The target is cytochrome c551 from Thermoactinomycetaceae.

Target sequence: MVGSHWKRVAVLAGTVFLLAACVQENPPADEGADNNQDDSGGAVEQTTAENIYNNNCMSCHGQNLEGVSGPGLKEVGAKYSQEEIEEIIMNGKGRMPAIKQLSDENRAVLAEWLAEHK

Starting minibinder sequence: MTKAEFEALIKRLLKELLKAKSEREAERLLDEIIREIKSYDGEDPEYTRMLAEMAENSMKYYKQAKTDLQREEAKQSAFNQMTNFIDAQ

Co-folded model of the target and the binder:
């Protein structure tokens, strides 16, 4: 009856122009991911910002924003506005390099998400 | 080894890491990257330390990953961050 839900492709059902919701693309790929273990609270948040962070910032700032070579970012939004964070990402700061792999749009998305962390 | 030769080596290994097709190959490449950084005797120890921490942290996340997507994210973050850091120095 459902076999359909294994059809991650069915997501296309989200009628692609629901790309305005864009999110549609992740959902089904494998619903099981959520329950996978560490997911419990850390279920993959496939938000665009979180993907950008994981691909560009995690090695230096930590998978959970805890800080490694770079400082922790759990409260970065209390210290900087979104615009200030965009500037830091775009230009670098101190020994943090500019993040060259980000488009202006993705930088804004990432910075907005970081700014929410107070 | 000169700084330029070291940096070219690390960038080459990072490119190979992105192309790795198995977990064993990716872990071996990450391990090699870590060893090369730690054996490099450069003039800026803080630079070397930061690179090593990025590589070690990437290995940690790679080994902790539970999905192929997470493993690819660890590789991609290593490549992006370390390349940007090297180019900015």
């Amino acid at each position: 009856m459902v076999g359909s839900h294994w059809k991650r492709v069915a997501v296309l059902a989200g009628t692609v122009f629901l790309l305005a919701a864009c999110v549609q693309e992740n959902p089904p790929a494998d619903e099981g991911a959520d329950n996978n273990q560490d997911d419990s609270g850390g279920a993959v948040e496939q938000t665009t910002a979180e993907n950008i962070y994981n691909n560009n910032c995690m090695s230096c700032h930590g998978q959970n924003l805890e800080g490694v070579s770079g400082p922790g970012l759990k409260e970065v939004g209390a210290k900087y506005s979104q615009e200030e964070i965009e500037e830091i990402i775009m230009n670098g700061k101190g020994r943090m390099p500019a993040i060259k792999q980000l488009s202006d749009e993705n930088r804004a998305v990432l910075a907005e998400w970081l700014a929410e962390h107070k | 080894m000169t700084k330029a030769e070291f940096e070219a080596l690390i960038k080459r290994l990072l490119k190979e890491l992105l192309k790795a097709k198995s977990e064993r190959e990716a872990e071996r490449l990450l391990d090699e990257i870590i060893r090369e950084i730690k054996s490099y005797d450069g003039e800026d120890p803080e630079y070397t330390r930061m690179l090593a921490e990025m590589a070690e942290n990437s290995m940690k996340y790679y080994k902790q990953a539970k999905t192929d997507l997470q493993r690819e994210e660890a590789k991609q973050s290593a490549f992006n961050q370390m390349t940007n850091f090297i180019d900015a120095q």

All structures and binding changes described here are computed predictions, not laboratory measurements.

## Design 1: S77N

The complex with the binder bearing S77N is likely looser than with the starting binder, the initial parent. In binder helix 4, Ser77 hydrogen-bonds to target Asn55 and Ser59. Asn77 yields no reliable binding pose, perhaps because the larger side chain fits poorly.

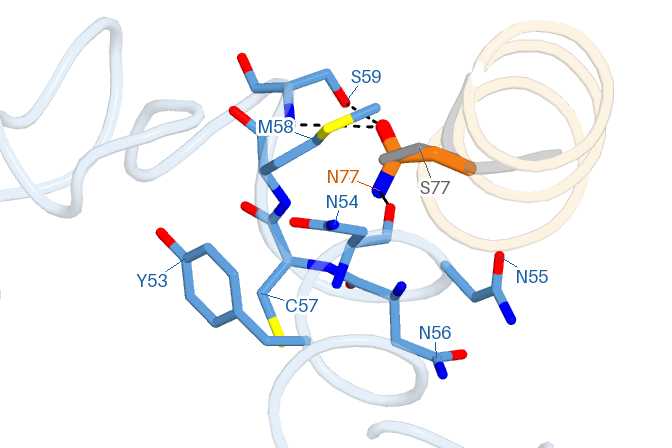
S77N beside target Asn55 and Ser59, with the old side chain gray, the new one orange and target residues blue. In every panel, a dashed line is a polar contact in that particular model; the description keeps to bonds found in a majority of the models.

## Design 2: N84S

The N84S form is predicted to grip the target about as tightly as the parent. Like asparagine, serine at this helix 4 position rests against target Pro97 and hydrogen-bonds to Gln101, so either polar group seems adequate. The parent stays unchanged.

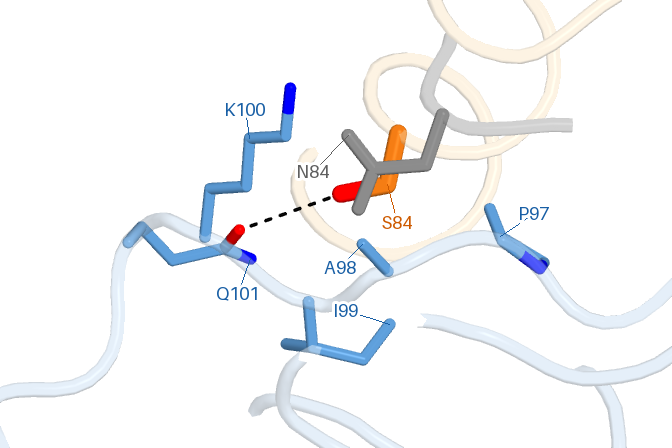
N84S near target Pro97 and Gln101.

## Design 3: D87E

The binder with D87E is expected to match the parent. Asp87 in helix 4 forms a salt bridge with target Lys100, whereas Glu87 makes no lasting contact. The bridge apparently contributes little, and the swap is not kept.

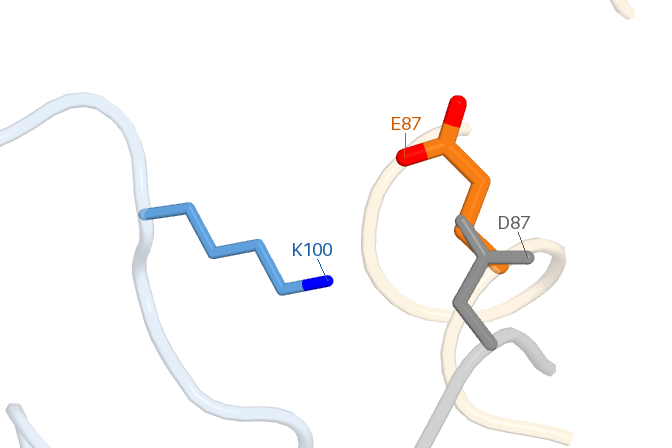
D87E with target Lys100.

## Design 4: S77L

With S77L, the complex is likely looser than with the parent. Leucine removes the binder's hydroxyl near target Ser59 and adds nonpolar bulk, and no dependable pose emerges. As with asparagine, size may be the problem.

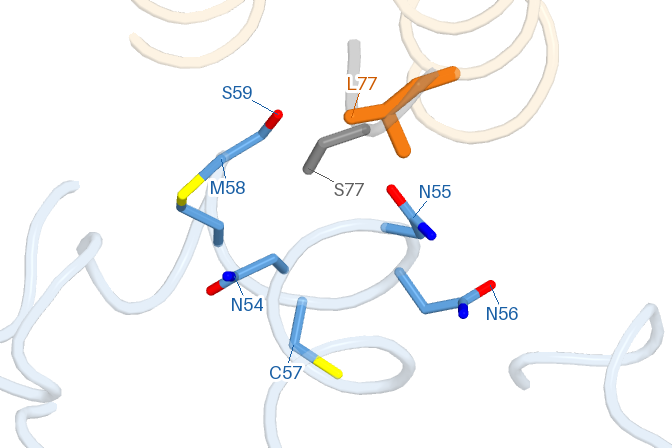
S77L alongside target Asn54 through Ser59.

## Design 5: A88M

The A88M form is predicted to hold the target about as tightly as the parent. Ala88 in helix 4 lies against target Pro97, and the longer methionine also reaches Arg95. The added contact brings no evident gain, so alanine stays.

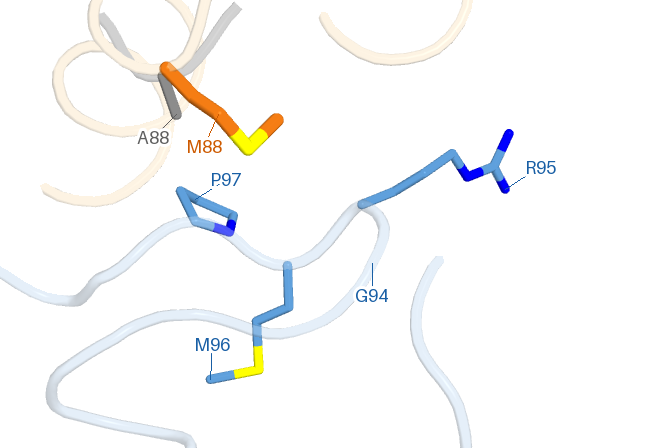
A88M near target Arg95 and Pro97.

## Design 6: L69K

The binder with L69K matches the parent in predicted binding. Leu69 in helix 4 only grazes target Gln46, while Lys69 hydrogen-bonds to target Asn51. Restraining a flexible lysine may offset that bond, and the swap is dropped.

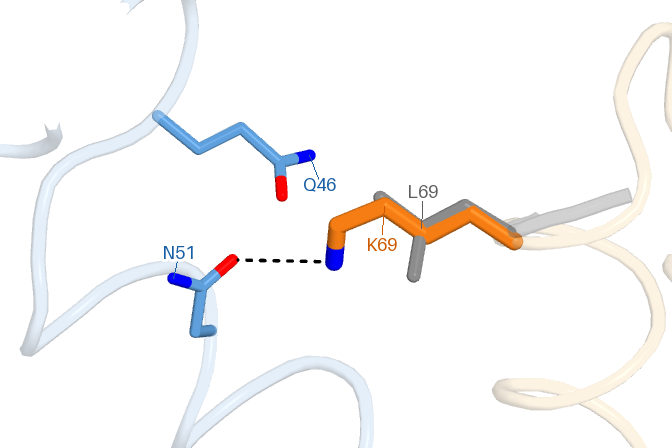
L69K with target Gln46 and Asn51.

## Design 7: M50H

The complex containing M50H is likely looser than the parent's. Met50 in helix 3 lies against target Arg95, and its backbone hydrogen-bonds to target Ser69. The variant cannot be placed reliably; possibly a rigid, polar ring cannot reproduce methionine's flexible packing.

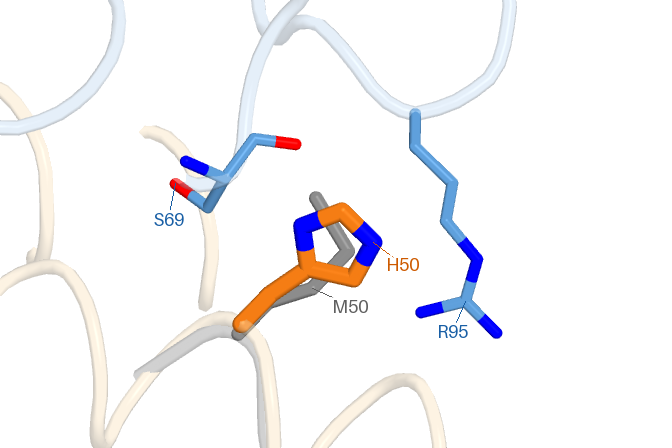
M50H near target Ser69 and Arg95.

## Design 8: K66N

The K66N form is expected to grip about as tightly as the parent. Neither residue at this binder loop position keeps in contact with the target, which fits the neutral result. Lys66 remains.

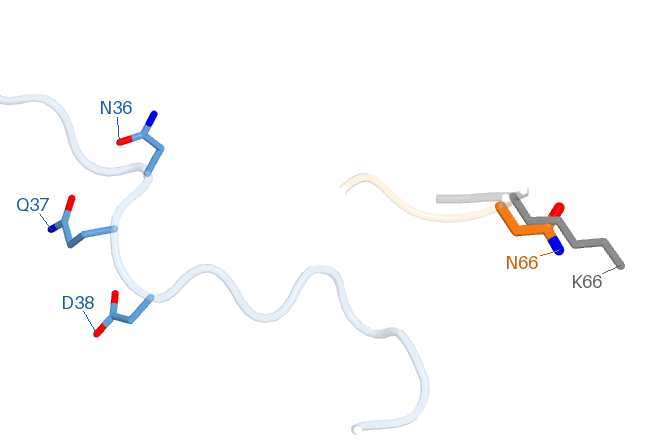
K66N with target Asn36, Gln37 and Asp38.

## Design 9: E53W

The binder with E53W is predicted to underperform the parent. Glu53 in helix 3 hydrogen-bonds to target Ser69. With tryptophan the binding pose is uncertain, suggesting that a bulky aromatic group suits this target loop poorly.

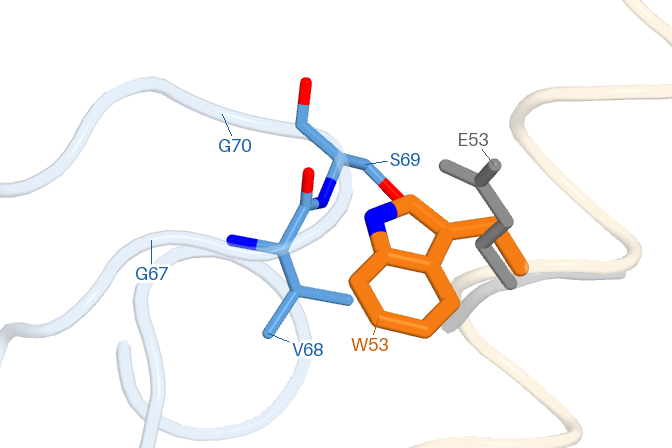
E53W near target Val68 and Ser69, with the variant laid onto the parent's pose.

## Design 10: Q81A

The complex with the binder bearing Q81A is likely tighter than with the parent. Gln81 in helix 4 hydrogen-bonds to the backbone of target Asn56, Ser59 and Cys60. Alanine merely brushes these residues, and binder Glu53 loses its bond to target Ser69.

Lost contacts do not explain a gain. Glutamine may crowd the target helix, or cost more to strip of water than its bonds repay. This design becomes the parent.

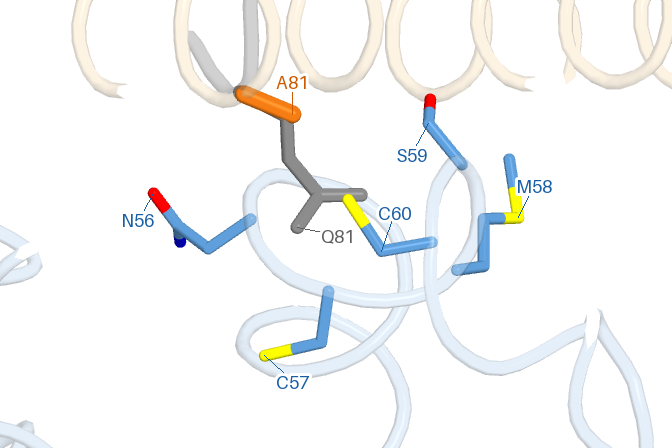
Q81A beside target Asn56, Ser59 and Cys60.

## Design 11: E73Q

The E73Q form is predicted to grip the target far more tightly than the parent. Glu73 in helix 4 touches and hydrogen-bonds to target Asn54. Gln73 retains these contacts and adds bonds to target Gln46 and Asn51, plausibly because an amide can donate hydrogen bonds as well as accept them.

Elsewhere, binder Glu46 meets target Arg95, while binder Glu53 and the Met50 backbone regain bonds to target Ser69. E73Q joins Q81A in the parent.

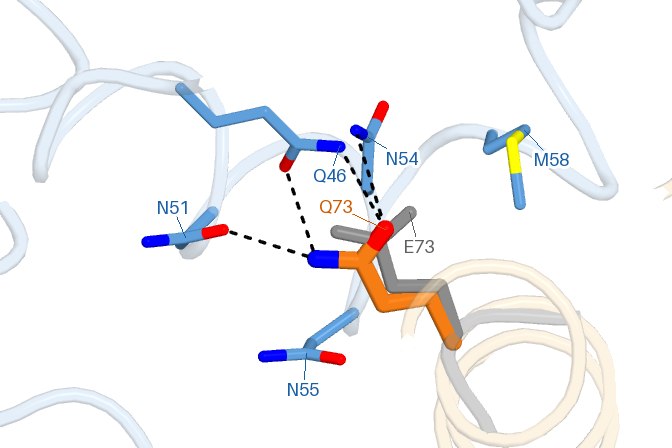
E73Q near target Gln46, Asn51 and Asn54, with the old binder laid onto the new pose.

## Design 12: E46Y

The binder with E46Y is expected to fall far short of the parent. Both residues at this helix 3 position lie against target Arg95. With tyrosine, however, binder Met50 loses contact with that arginine, and binder Met50 and Glu53 lose their bonds to target Ser69. The ring may displace its neighbors, despite some new packing elsewhere.

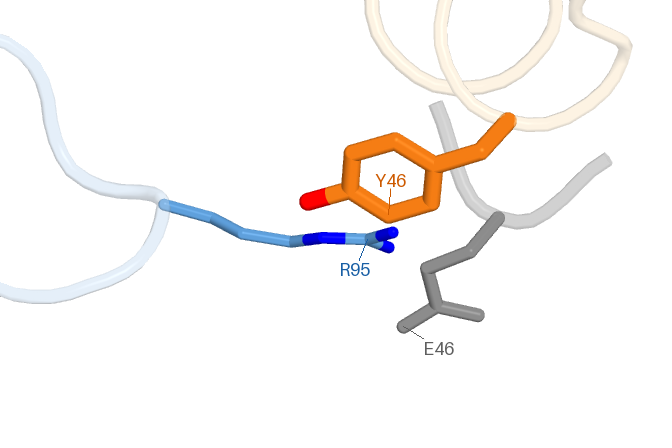
E46Y with target Arg95.

## Design 13: S77N on the current parent

With S77N, the complex is likely looser than with the current parent. This time a pose is obtained. Asn77 keeps bonds to target Asn55 and Ser59 but trades serine's bond to the target Met58 backbone for one to the Asn54 backbone. Although binder Tyr61 picks up a bond to Met58, those to target Ser69 disappear, suggesting that the larger residue shifts the binder.

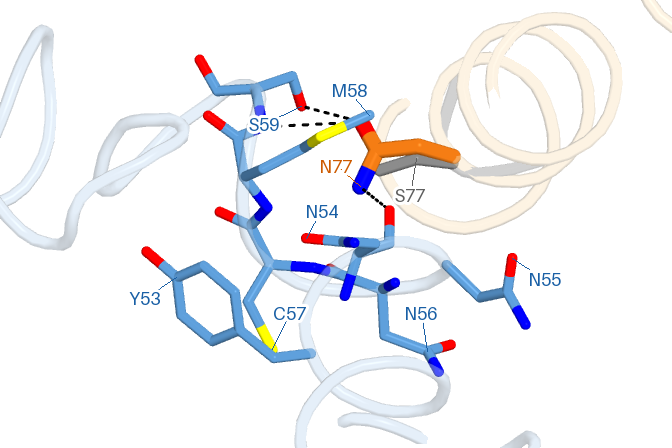
S77N near target Asn54, Asn55, Met58 and Ser59, with the old binder laid onto the new pose.

## Design 14: A74M

The A74M form is predicted to grip far less tightly than the parent. Ala74 in helix 4 scarcely reaches target Met58, whereas methionine presses against Met58 and Ser59. Binder Met50 and Glu53 again lose their bonds to target Ser69, so the extra bulk may act as a wedge.

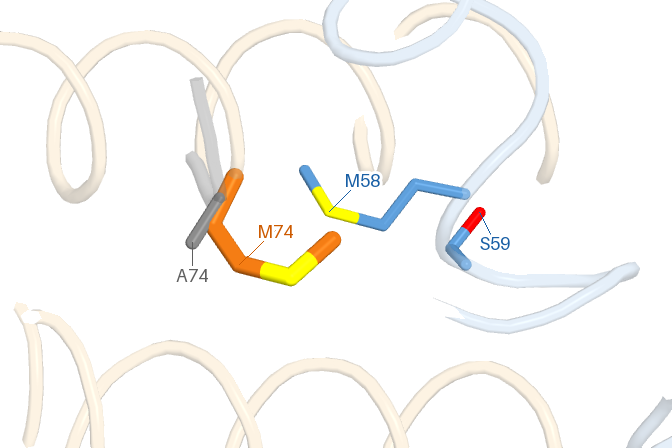
A74M beside target Met58 and Ser59.

## Design 15: Q73S

The binder with Q73S is expected to underperform the parent by a wide margin. Ser73 bonds to target Asn55 instead of Gln46, Asn51 and Asn54, probably because it lacks glutamine's reach. Binder Ser77 also loses contact with target Met58, as does binder Glu46 with target Arg95.

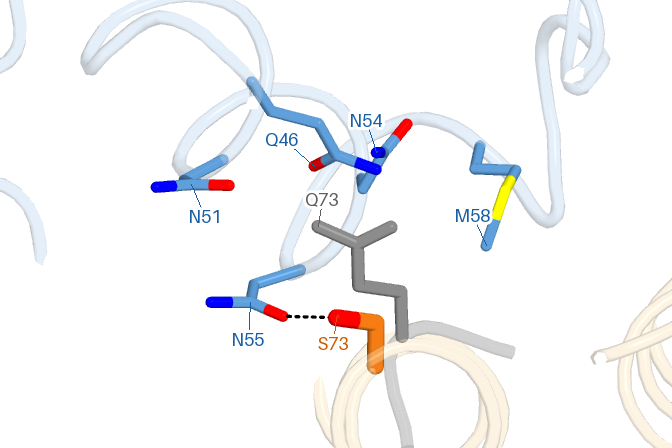
Q73S with target Gln46, Asn51, Asn54 and Asn55.

## Design 16: E53K

The complex containing E53K is likely looser than the parent's. Lys53 touches target Ser69 without glutamate's hydrogen bond, and binder Met50 loses its backbone bond there too. Neither lysine nor tryptophan offers a side-chain acceptor, which may help explain both results at this position.

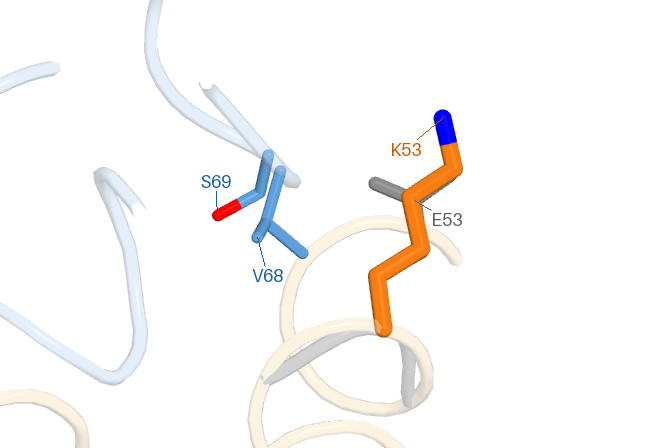
E53K near target Val68 and Ser69, with the old binder laid onto the new pose.

## Design 17: Y61N

The Y61N form is predicted to grip the target more tightly than the parent. Tyr61 in helix 3 lies across target Met58, Gly62 and Gln63, and hydrogen-bonds to Glu66 and the Gln63 backbone. Asn61 keeps only the Met58 contact. The contacts leave the gain unexplained, though the ring may be awkward to accommodate. Y61N is carried forward.

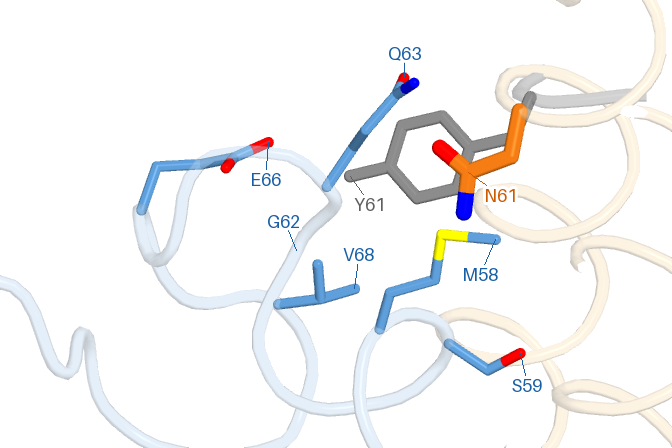
Y61N near target Met58, Gly62, Gln63 and Glu66.

## Design 18: N57V

The binder with N57V is predicted to fare far worse than the parent. Asn57 in helix 3 hydrogen-bonds to the backbone of target Met58 and Ser59 and touches Val68. Valine contacts Ser59 and Val68, but its nonpolar side chain cannot supply those bonds, a probable cause of the decline. Binder Ser77 and Gln89 also lose bonds to the target backbone at Met58 and Arg95, respectively.

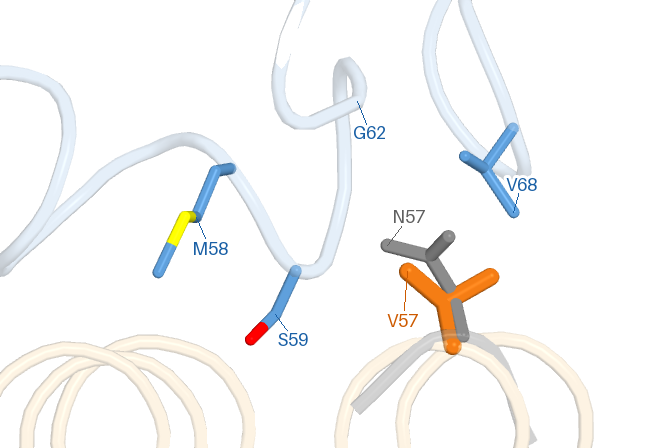
N57V beside target Met58, Ser59 and Val68.

## Design 19: K19A

With K19A, the complex is likely no different in strength from the parent's. Neither lysine nor alanine at this helix 1 position engages the target steadily, and the swap is not adopted.

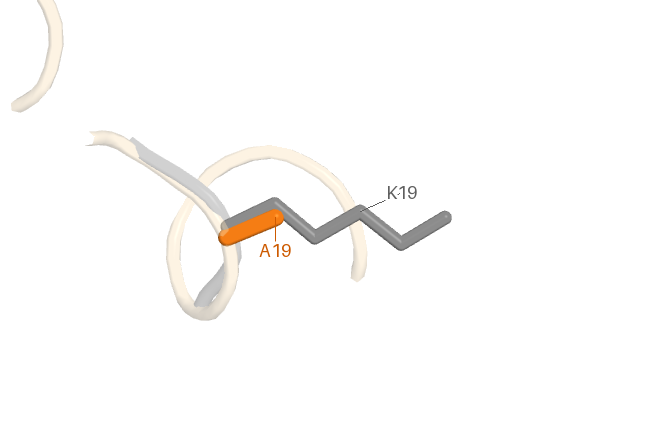
K19A, with no target residue close enough to draw.

## What the target wants

The best design combines Q81A, E73Q and Y61N. It is predicted to bind far better than the start, and its interface is modelled with confidence.

Final sequence: MTKAEFEALIKRLLKELLKAKSEREAERLLDEIIREIKSYDGEDPEYTRMLAEMAENSMKNYKQAKTDLQREQAKQSAFNAMTNFIDAQ

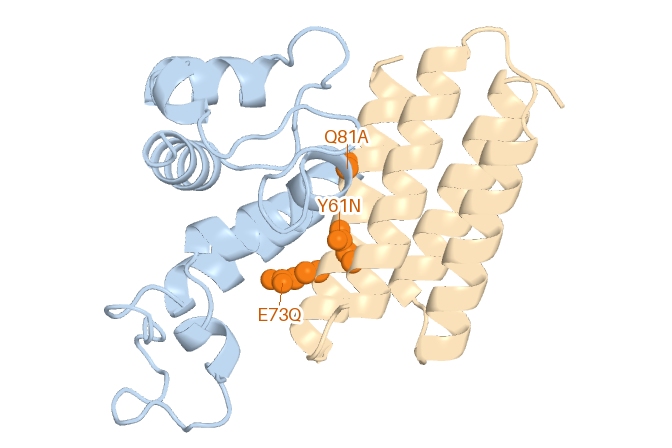
The final complex, with the target pale blue, the binder pale orange and side chains that differ from the start as orange spheres.

The predictions favor a binder whose helices 3 and 4 meet the target stretch from Asn51 to Cys60 with uncharged polar side chains. Binder position 73 suits a long amide that reaches target Gln46, Asn51 and Asn54. Position 57 suits asparagine, which bonds to the target backbone, and position 77 a compact serine. Nearby, smaller residues are favored even though they make fewer contacts: alanine at binder positions 74 and 81, and asparagine over tyrosine at 61.

Around target Ser69 and Arg95, the predictions favor keeping the binder's flexible Met50 and its glutamates at 46 and 53. Binder Asn84, Phe85 and Ala88 cover target Pro97, where the swaps tried at 84 and 88 make little difference. The changes to avoid are added bulk at binder positions 74 or 77, the rings tried at 46, 50 and 53, lysine at 53, and loss of the amide at 57 or 73.